An arginine on one of the target's helices stands out at this site, reached from both the first and third helices of the starting binder. The target is a site-specific DNA-methyltransferase (adenine-specific) from Bacteroidota, or possibly one domain of it, and the design is a 63-residue minibinder. All structures and outcomes here are predictions from a structural model, plausible but not confirmed by measurement.

Target sequence: MMGKFNHKIEYQFQTPPSVCRYMVSLLPNGIRSVLEPTPGLGNLVSALWQYDVTDPVDYFLLDKNRRFDAVVMNPPFSHRTADLENAPKGYGTGLKVGYRILVECMHKSDTVIALMPWFTIGDSDVRLRYLKNFGLISVTALPRKTFQYARIQTVILHLQKGYKGETTFKVFDLLPSVRSMQEASQIELF

Starting design: MSSFWSSEEADALIKELLELFQEAMSSSSSSSSASKKEMRIIDILLDDDDDDAYERIRAVLDE

Predicted complex (target, then binder):
């Protein structure tokens, strides 16, 4: 029944290098300090080599009042991968954890580049208006197969506090590039 | 009727949320009124079965 739960969930949800480069390319000029609140295996941190990166071992032990020039993030999407030992009571599980981290980080910086599940922009007028009123420059939909065994589609949110313009929705065909980079950067494990 | 919100009313409410959440992040205590309201409002934001989310958020903001 459960004998073949051969998951490489942690490795399979790491941000592919081509996606990391795209996310970093969204940063405006003049950024020096960058927070990656949930670095995982460090793929985003590696792409941020030009910046003064804060990459905490445990996000919940980070000084709550610190601010950064930008946040670049890919938070956990599963309660199984989130370490909540030091989280406030009632912080939540599963997809709630990543969403709370996003909202908190939107108040740690005026620039937030976040890889998030689709529900962050969908199925709620209030969630969408929250992003728009903060400042939503663009939404980039990633191919569903960006994370080889993921069951959800993801988006990259380009958030800039005070932006009042129209939001650009990008439906890039990243499949050839992302698939190529996934195959080049991942060892076949099945 | 009260569940319908104009764009102007919705935007005004969201701007109040942004201010509250900024206050919650600036607080030195996670037990502050702003921090407790933040936790409850984010739960409302994540509730997928609520046509009256704006009214529930307004209620939390007002006490």
């Amino acid at each position: 029944m459960m004998g073949k739960f051969n998951h490489k969930i942690e490795y399979q949800f790491q941000t592919p290098p081509s996606v990391c480069r795209y996310m970093v390319s969204l940063l405006p000029n003049g950024i020096r300090s960058v927070l990656e609140p949930t670095p995982g295996l460090g793929n985003l941190v590696s792409a941020l080599w030009q910046y003064d990166v804060t990459d905490p071992v445990d996000y919940f032990l980070l000084d709550k009042n610190r601010r950064f020039d930008a946040v670049v993030m890919n938070p956990p999407f599963s309660h199984r991968t989130a370490d909540l030992e030091n989280a406030p009571k009632g912080y939540g599980t599963g997809l709630k954890v990543g969403y709370r981290i996003l909202v908190e980080c939107m108040h740690k910086s005026d620039t937030v580049i976040a890889l998030m599940p689709w529900f962050t922009i969908g199925d709620s007028d209030v969630r969408l208006r929250y992003l728009k009123n903060f400042g939503l420059i663009s939404v980039t939909a990633l191919p569903r197969k960006t994370f080889q065994y993921a069951r959800i589609q993801t988006v990259i949110l380009h958030l800039q506090k005070g932006y009042k313009g129209e939001t650009t929705f990008k439906v890039f065909d990243l499949l050839p590039s992302v698939r190529s980079m996934q195959e080049a950067s991942q060892i076949e494990l099945f | 009727m009260s569940s319908f919100w104009s764009s102007e009313e919705a935007d005004a409410l969201i701007k109040e949320l942004l201010e509250l959440f900024q206050e919650a992040m600036s607080s030195s205590s996670s037990s502050s009124s702003a921090s407790k309201k933040e936790m409850r409002i984010i739960d409302i934001l994540l509730d997928d079965d609520d046509d009256d989310a704006y009214e529930r958020i307004r209620a939390v903001l007002d006490e």

Residues numbered up to 63 below are the binder's, and all higher numbers are the target's. Each variant is compared with the baseline, the best design so far.

## Variant 1

Asp11 to Gly is paired with Asp43 to Tyr. In the first helix, Asp11 forms a salt bridge with target Arg129 and a hydrogen bond with Asn133; in the second, Asp43 bridges to Lys96 and Arg100. Predicted affinity decreases sharply. The model cannot place the binder reliably, perhaps because both helices lose charge pairing.

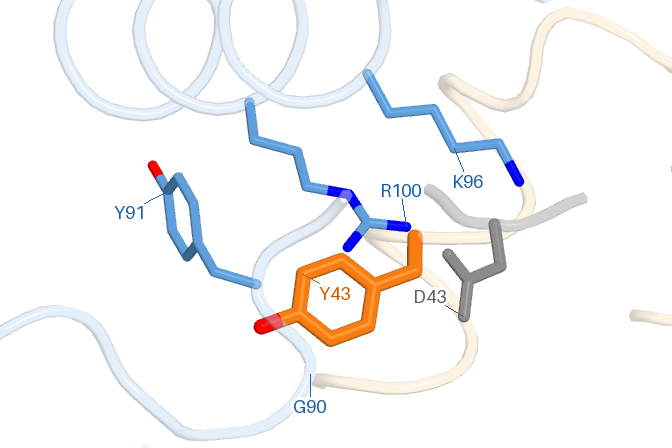
Asp43 to Tyr, with the old side chain gray, the new one orange, and target Gly90, Tyr91, Lys96 and Arg100 blue. These views use one predicted model apiece and draw its polar contacts as dashes; the text counts only contacts that most of the models share.

## Variant 2

Ala10 to Val enlarges a first-helix residue resting against target Arg129. The variant comes out behind in the prediction. Valine still touches the arginine, but binder Ser7 loses its hydrogen bond to it, suggesting that the bulkier side chain disturbs their arrangement.

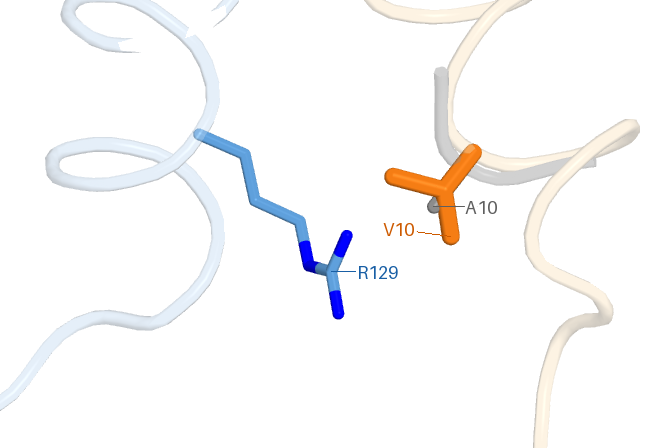
Ala10 to Val beside target Arg129.

## Variant 3

Asp11 to Gly, now alone, removes the carboxylate that meets target Arg129 and Asn133. The decrease in predicted affinity is large. Glycine makes no lasting contact, and the Ser7 hydrogen bond disappears too. The lost polar contacts are the likely cause, though glycine may also loosen the helix.

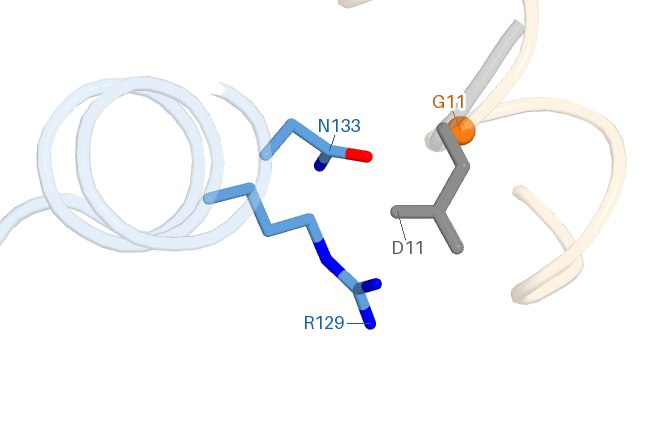
Asp11 to Gly, with target Arg129 and Asn133.

## Variant 4

Ala10 to Asp and Leu18 to Asp add acids to the first helix, where Ala10 touches target Arg129 and Leu18 lies against Tyr130, Asn133 and Phe134. Predicted affinity decreases. Asp10 gains a salt bridge to Arg129 and Asp18 a hydrogen bond to Tyr130, but position 18 leaves Asn133 and Phe134, and Ser7 and Asp11 lose hydrogen bonds. The new polar contacts apparently cannot repay those losses.

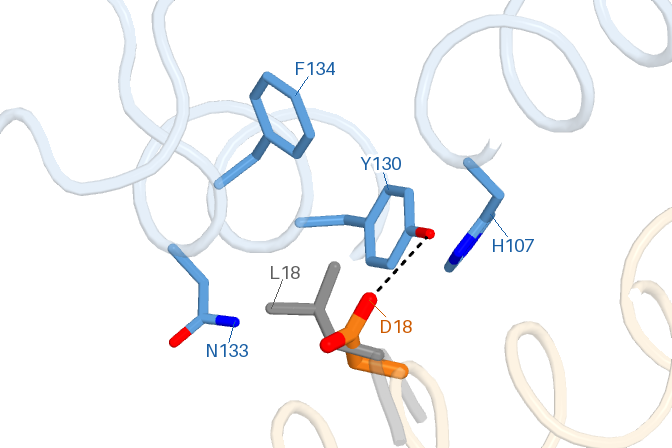
Leu18 to Asp among target His107, Tyr130, Asn133 and Phe134.

## Variant 5

The second helix takes Asp43 to Val and Leu46 to Phe. Asp43 pairs with target Lys96 and Arg100, while Leu46 contacts Lys96, Tyr99 and Phe119. This variant comes out far behind in the prediction, with no dependable binding position. Losing the acid may matter, as in variant 1, but neither edit is tested alone.

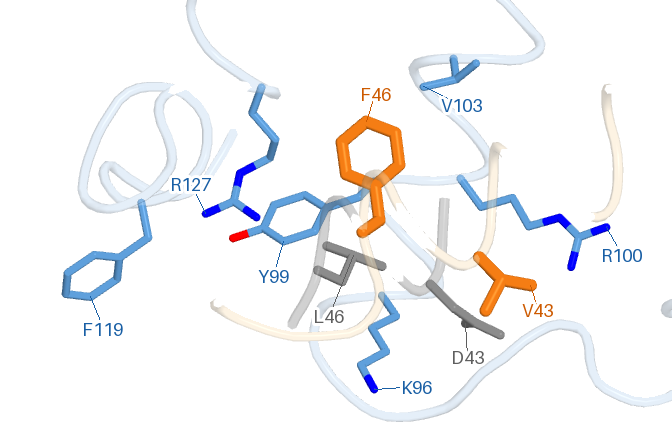
Leu46 to Phe and Asp43 to Val, near target Lys96, Tyr99, Arg100 and Phe119.

## Variant 6

Leu17 to Arg and Ile42 to Glu replace side chains touching target Tyr130 and, from the second helix, Tyr99, Arg100 and Val103. Predicted affinity decreases steeply, and the model finds no convincing complex. Burying charge against largely nonpolar surface is a plausible cost of either edit.

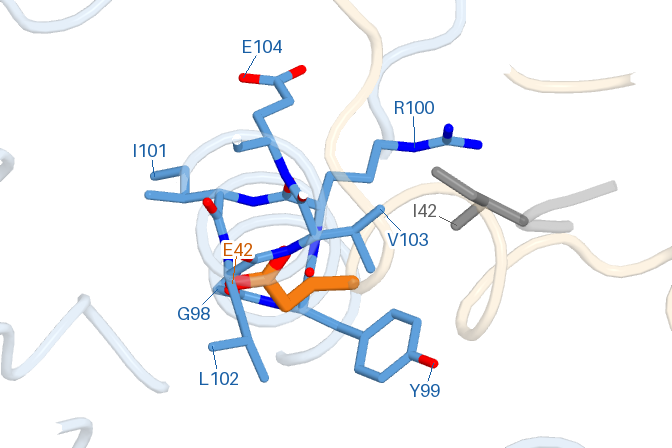
Ile42 to Glu, overlaid on the baseline's pose, near target Tyr99, Arg100 and Val103.

## Variant 7

Gln22 to Ala shortens a first-helix residue that hydrogen-bonds to target His107. The variant comes out ahead in the prediction and becomes the baseline. Alanine only grazes His107, so the contacts do not explain the gain; its preference for helices may contribute.

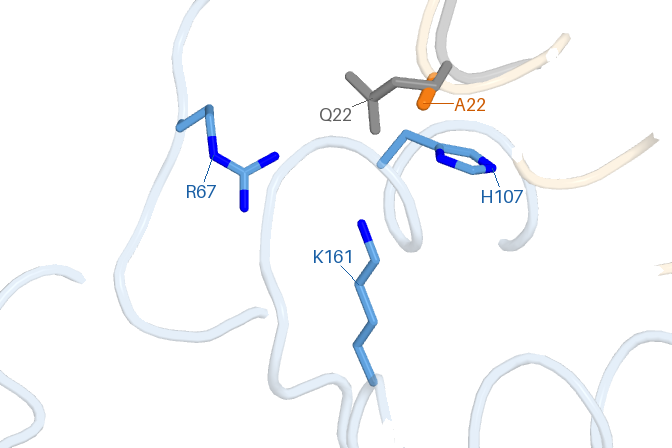
Gln22 to Ala, with target Arg67, His107 and Lys161.

## Variant 8

Leu18 to Arg comes with Ala24 to Gly. Leu18 sits against target Tyr130, Asn133 and Phe134, whereas Ala24, further along the helix, just brushes Lys64. The prediction puts this variant far behind, and its placement is uncertain. Charge may suit the aromatic patch poorly, as with Asp18, and glycine may weaken the helix.

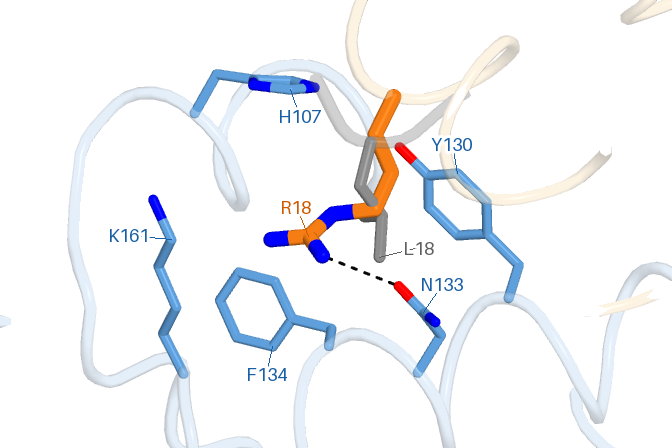
Leu18 to Arg, with target His107, Tyr130, Phe134 and Lys161.

## Variant 9

Ile14 to Tyr and Phe21 to His alter the first helix's nonpolar face. Ile14 contacts target Arg129, Tyr130 and Asn133; Phe21 contacts Val103, His107 and Tyr130. Predicted affinity decreases greatly. Tyr14 trades Arg129 for Phe134, His21 keeps only His107, and Ser7 and Asp11 lose their polar bonds. New contacts elsewhere suggest that the binder shifts, perhaps to accommodate the tyrosine.

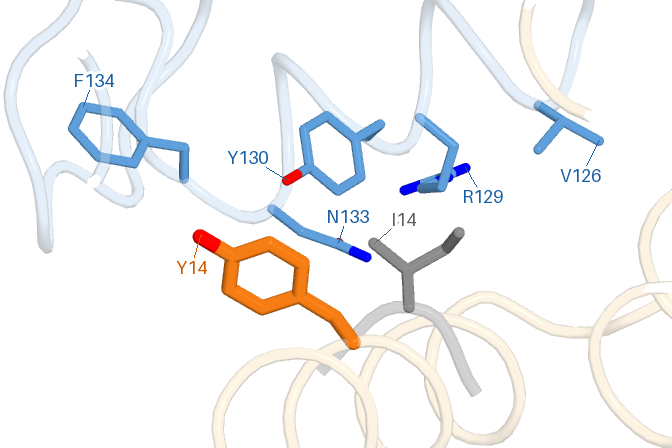
Ile14 to Tyr near target Arg129, Tyr130, Asn133 and Phe134.

## Variant 10

Leu46 to Trp enlarges a residue that touches target Lys96 and Tyr99 in this baseline. Predicted affinity is essentially unchanged, and the edit is not kept. Tryptophan also reaches Leu95 and Phe119, and its backbone hydrogen-bonds to Arg127. There seems to be room for a ring here, but little reward.

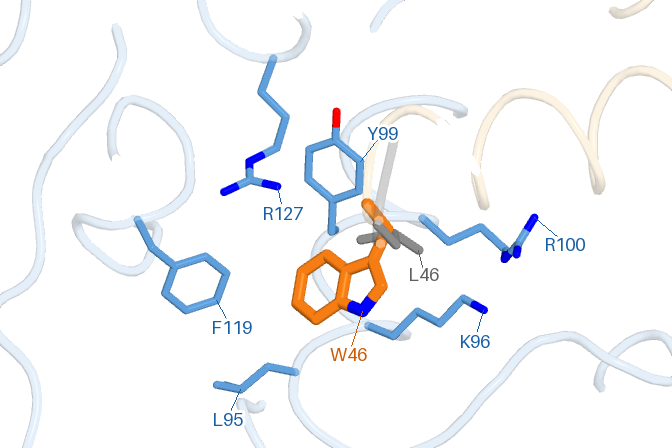
Leu46 to Trp among target Leu95, Lys96, Tyr99, Phe119 and Arg127.

## Variant 11

Ser7 to Asp and Leu17 to Val change first-helix residues that respectively hydrogen-bond to target Arg129 and lean on Tyr130. Predicted affinity increases, and both edits enter the baseline. Asp7 makes a salt bridge and a backbone hydrogen bond to Arg129, while Val17 still touches Tyr130. Another acid beside the arginine is the likelier reason, though no variant separates the edits.

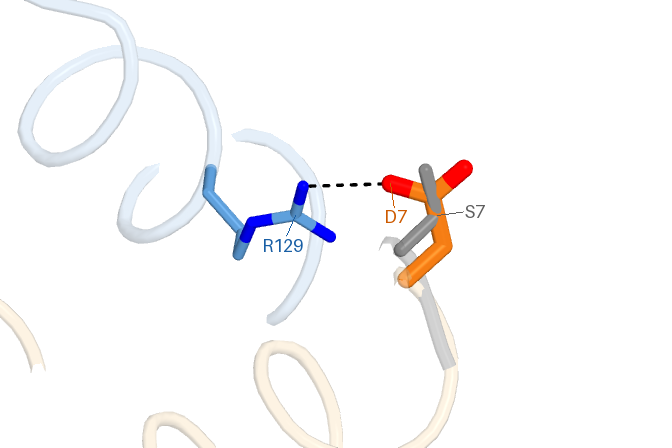
Ser7 to Asp beside target Arg129.

## Variant 12

Asp7 to His is combined with Leu45 to Tyr. Asp7 pairs with target Arg129; Leu45, in the second helix, contacts Tyr99 and Val126 and bonds through its backbone to Arg127. The variant comes out far behind in the prediction. His7 hydrogen-bonds to Arg129 without a salt bridge, while Tyr45 adds packing against Arg127 and Tyr130. Lost charge, crowding by the ring, or both could be responsible.

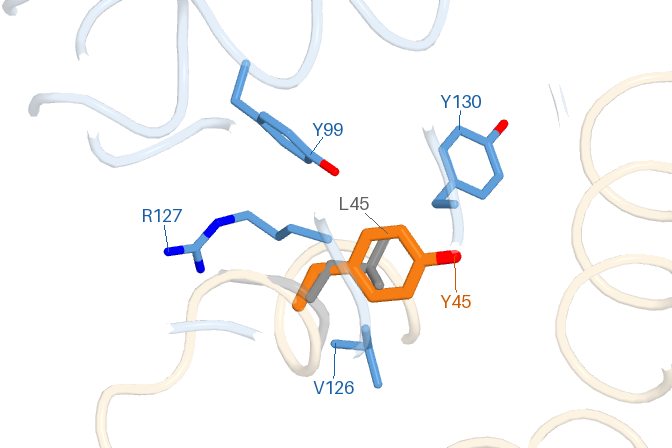
Leu45 to Tyr, with target Tyr99, Val126, Arg127 and Tyr130.

## Variant 13

The edits are Ile14 to Ala and Ala24 to Leu. Ile14 lies across target Arg129, Tyr130 and Asn133, and in this baseline the Ala24 backbone hydrogen-bonds to Lys64. A large decrease in predicted affinity follows. Ala14 reaches only Asn133, and Leu24 loses the Lys64 bond and merely skims Asn65. Together with variant 9, this hints that position 14 needs a medium-sized side chain, although both variants carry a second edit.

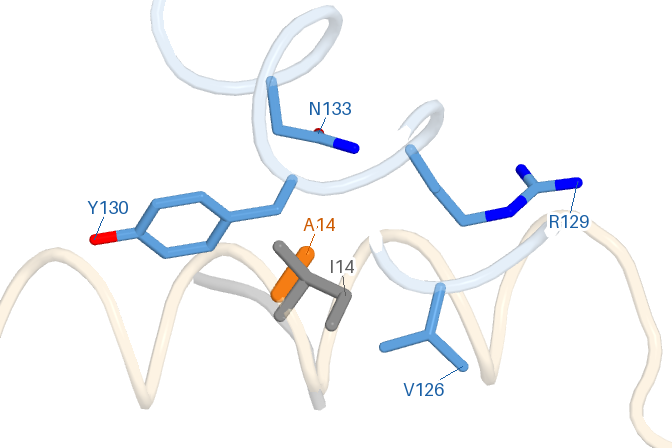
Ile14 to Ala, with target Val126, Arg129, Tyr130 and Asn133.

## Variant 14

Leu18 to Tyr accompanies Ile42 to Met. Leu18 touches target Tyr130, Asn133 and Phe134, and Ile42 touches Tyr99, Arg100 and Val103. The pair comes out ahead in the prediction and joins the baseline. Tyr18 lies against His107, Tyr130, Phe134 and Lys161 and hydrogen-bonds to the Met106 backbone. Met42 keeps isoleucine's partners, while binder Glu38 replaces Asp43 in pairing with Arg100. Tyrosine plausibly helps by adding a hydrogen bond while preserving nonpolar packing, but methionine may share the credit.

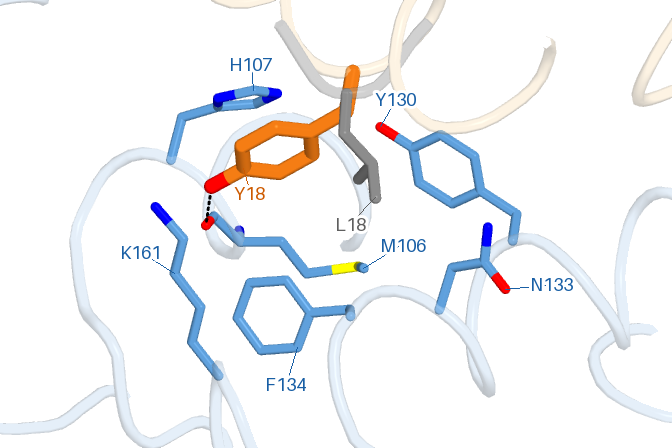
Leu18 to Tyr among target Met106, His107, Tyr130, Phe134 and Lys161.

## Variant 15

Tyr18 to Leu and Phe21 to Lys remove rings that both touch target His107 and Tyr130, with Tyr18 also bonding to Met106 and Phe21 covering Val103. Predicted affinity decreases. Leu18 resumes its earlier contacts without the Met106 bond, and Lys21 lies along Val103, Glu104 and His107 but misses Tyr130. Reduced aromatic packing at either position is a likely cause.

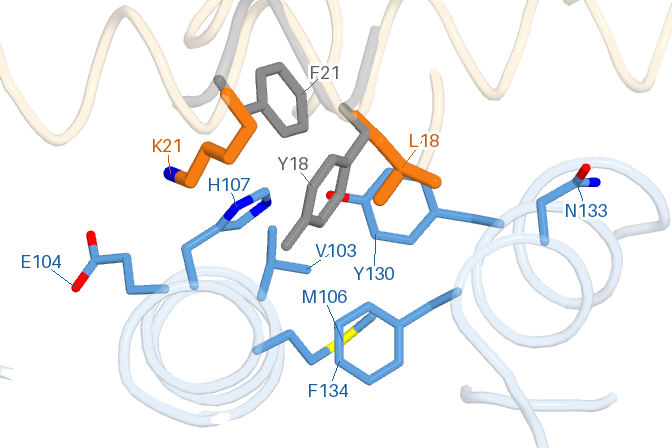
Tyr18 to Leu and Phe21 to Lys, near target Val103, Met106, His107 and Tyr130.

## The final design

Variant 14 is the best overall, far ahead of the starting design in the prediction. It carries Ser7 to Asp, Leu17 to Val, Leu18 to Tyr, Gln22 to Ala and Ile42 to Met.

Final sequence: MSSFWSDEEADALIKEVYELFAEAMSSSSSSSSASKKEMRIMDILLDDDDDDAYERIRAVLDE

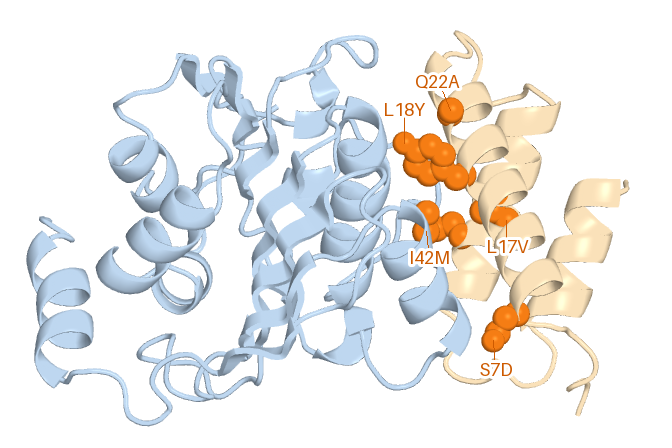
The final complex, with the target pale blue, the binder pale orange, and side chains that differ from the start as orange spheres.

## What the target wants

The predictions favor acids at binder positions 7 and 11 around target Arg129, with a small alanine at 10; the evidence is most direct for Asp11 and Ala10. Around target Tyr130, they favor a medium aliphatic residue at 14, tyrosine at 18 and phenylalanine at 21, as inferred from paired edits. Alanine is preferred to glutamine at 22. On the second helix, the favored designs put nonpolar residues at 42, 45 and 46 against target Tyr99, with room for tryptophan at 46, and keep an acid within reach of Arg100.

The predictions argue against removing Asp11 or enlarging Ala10. Less certainly, because these edits come in pairs, they disfavor charges at 17, 18, 21 or 42, a much larger or smaller residue at 14, tyrosine at 45, and loss of the acid at 7 or 43.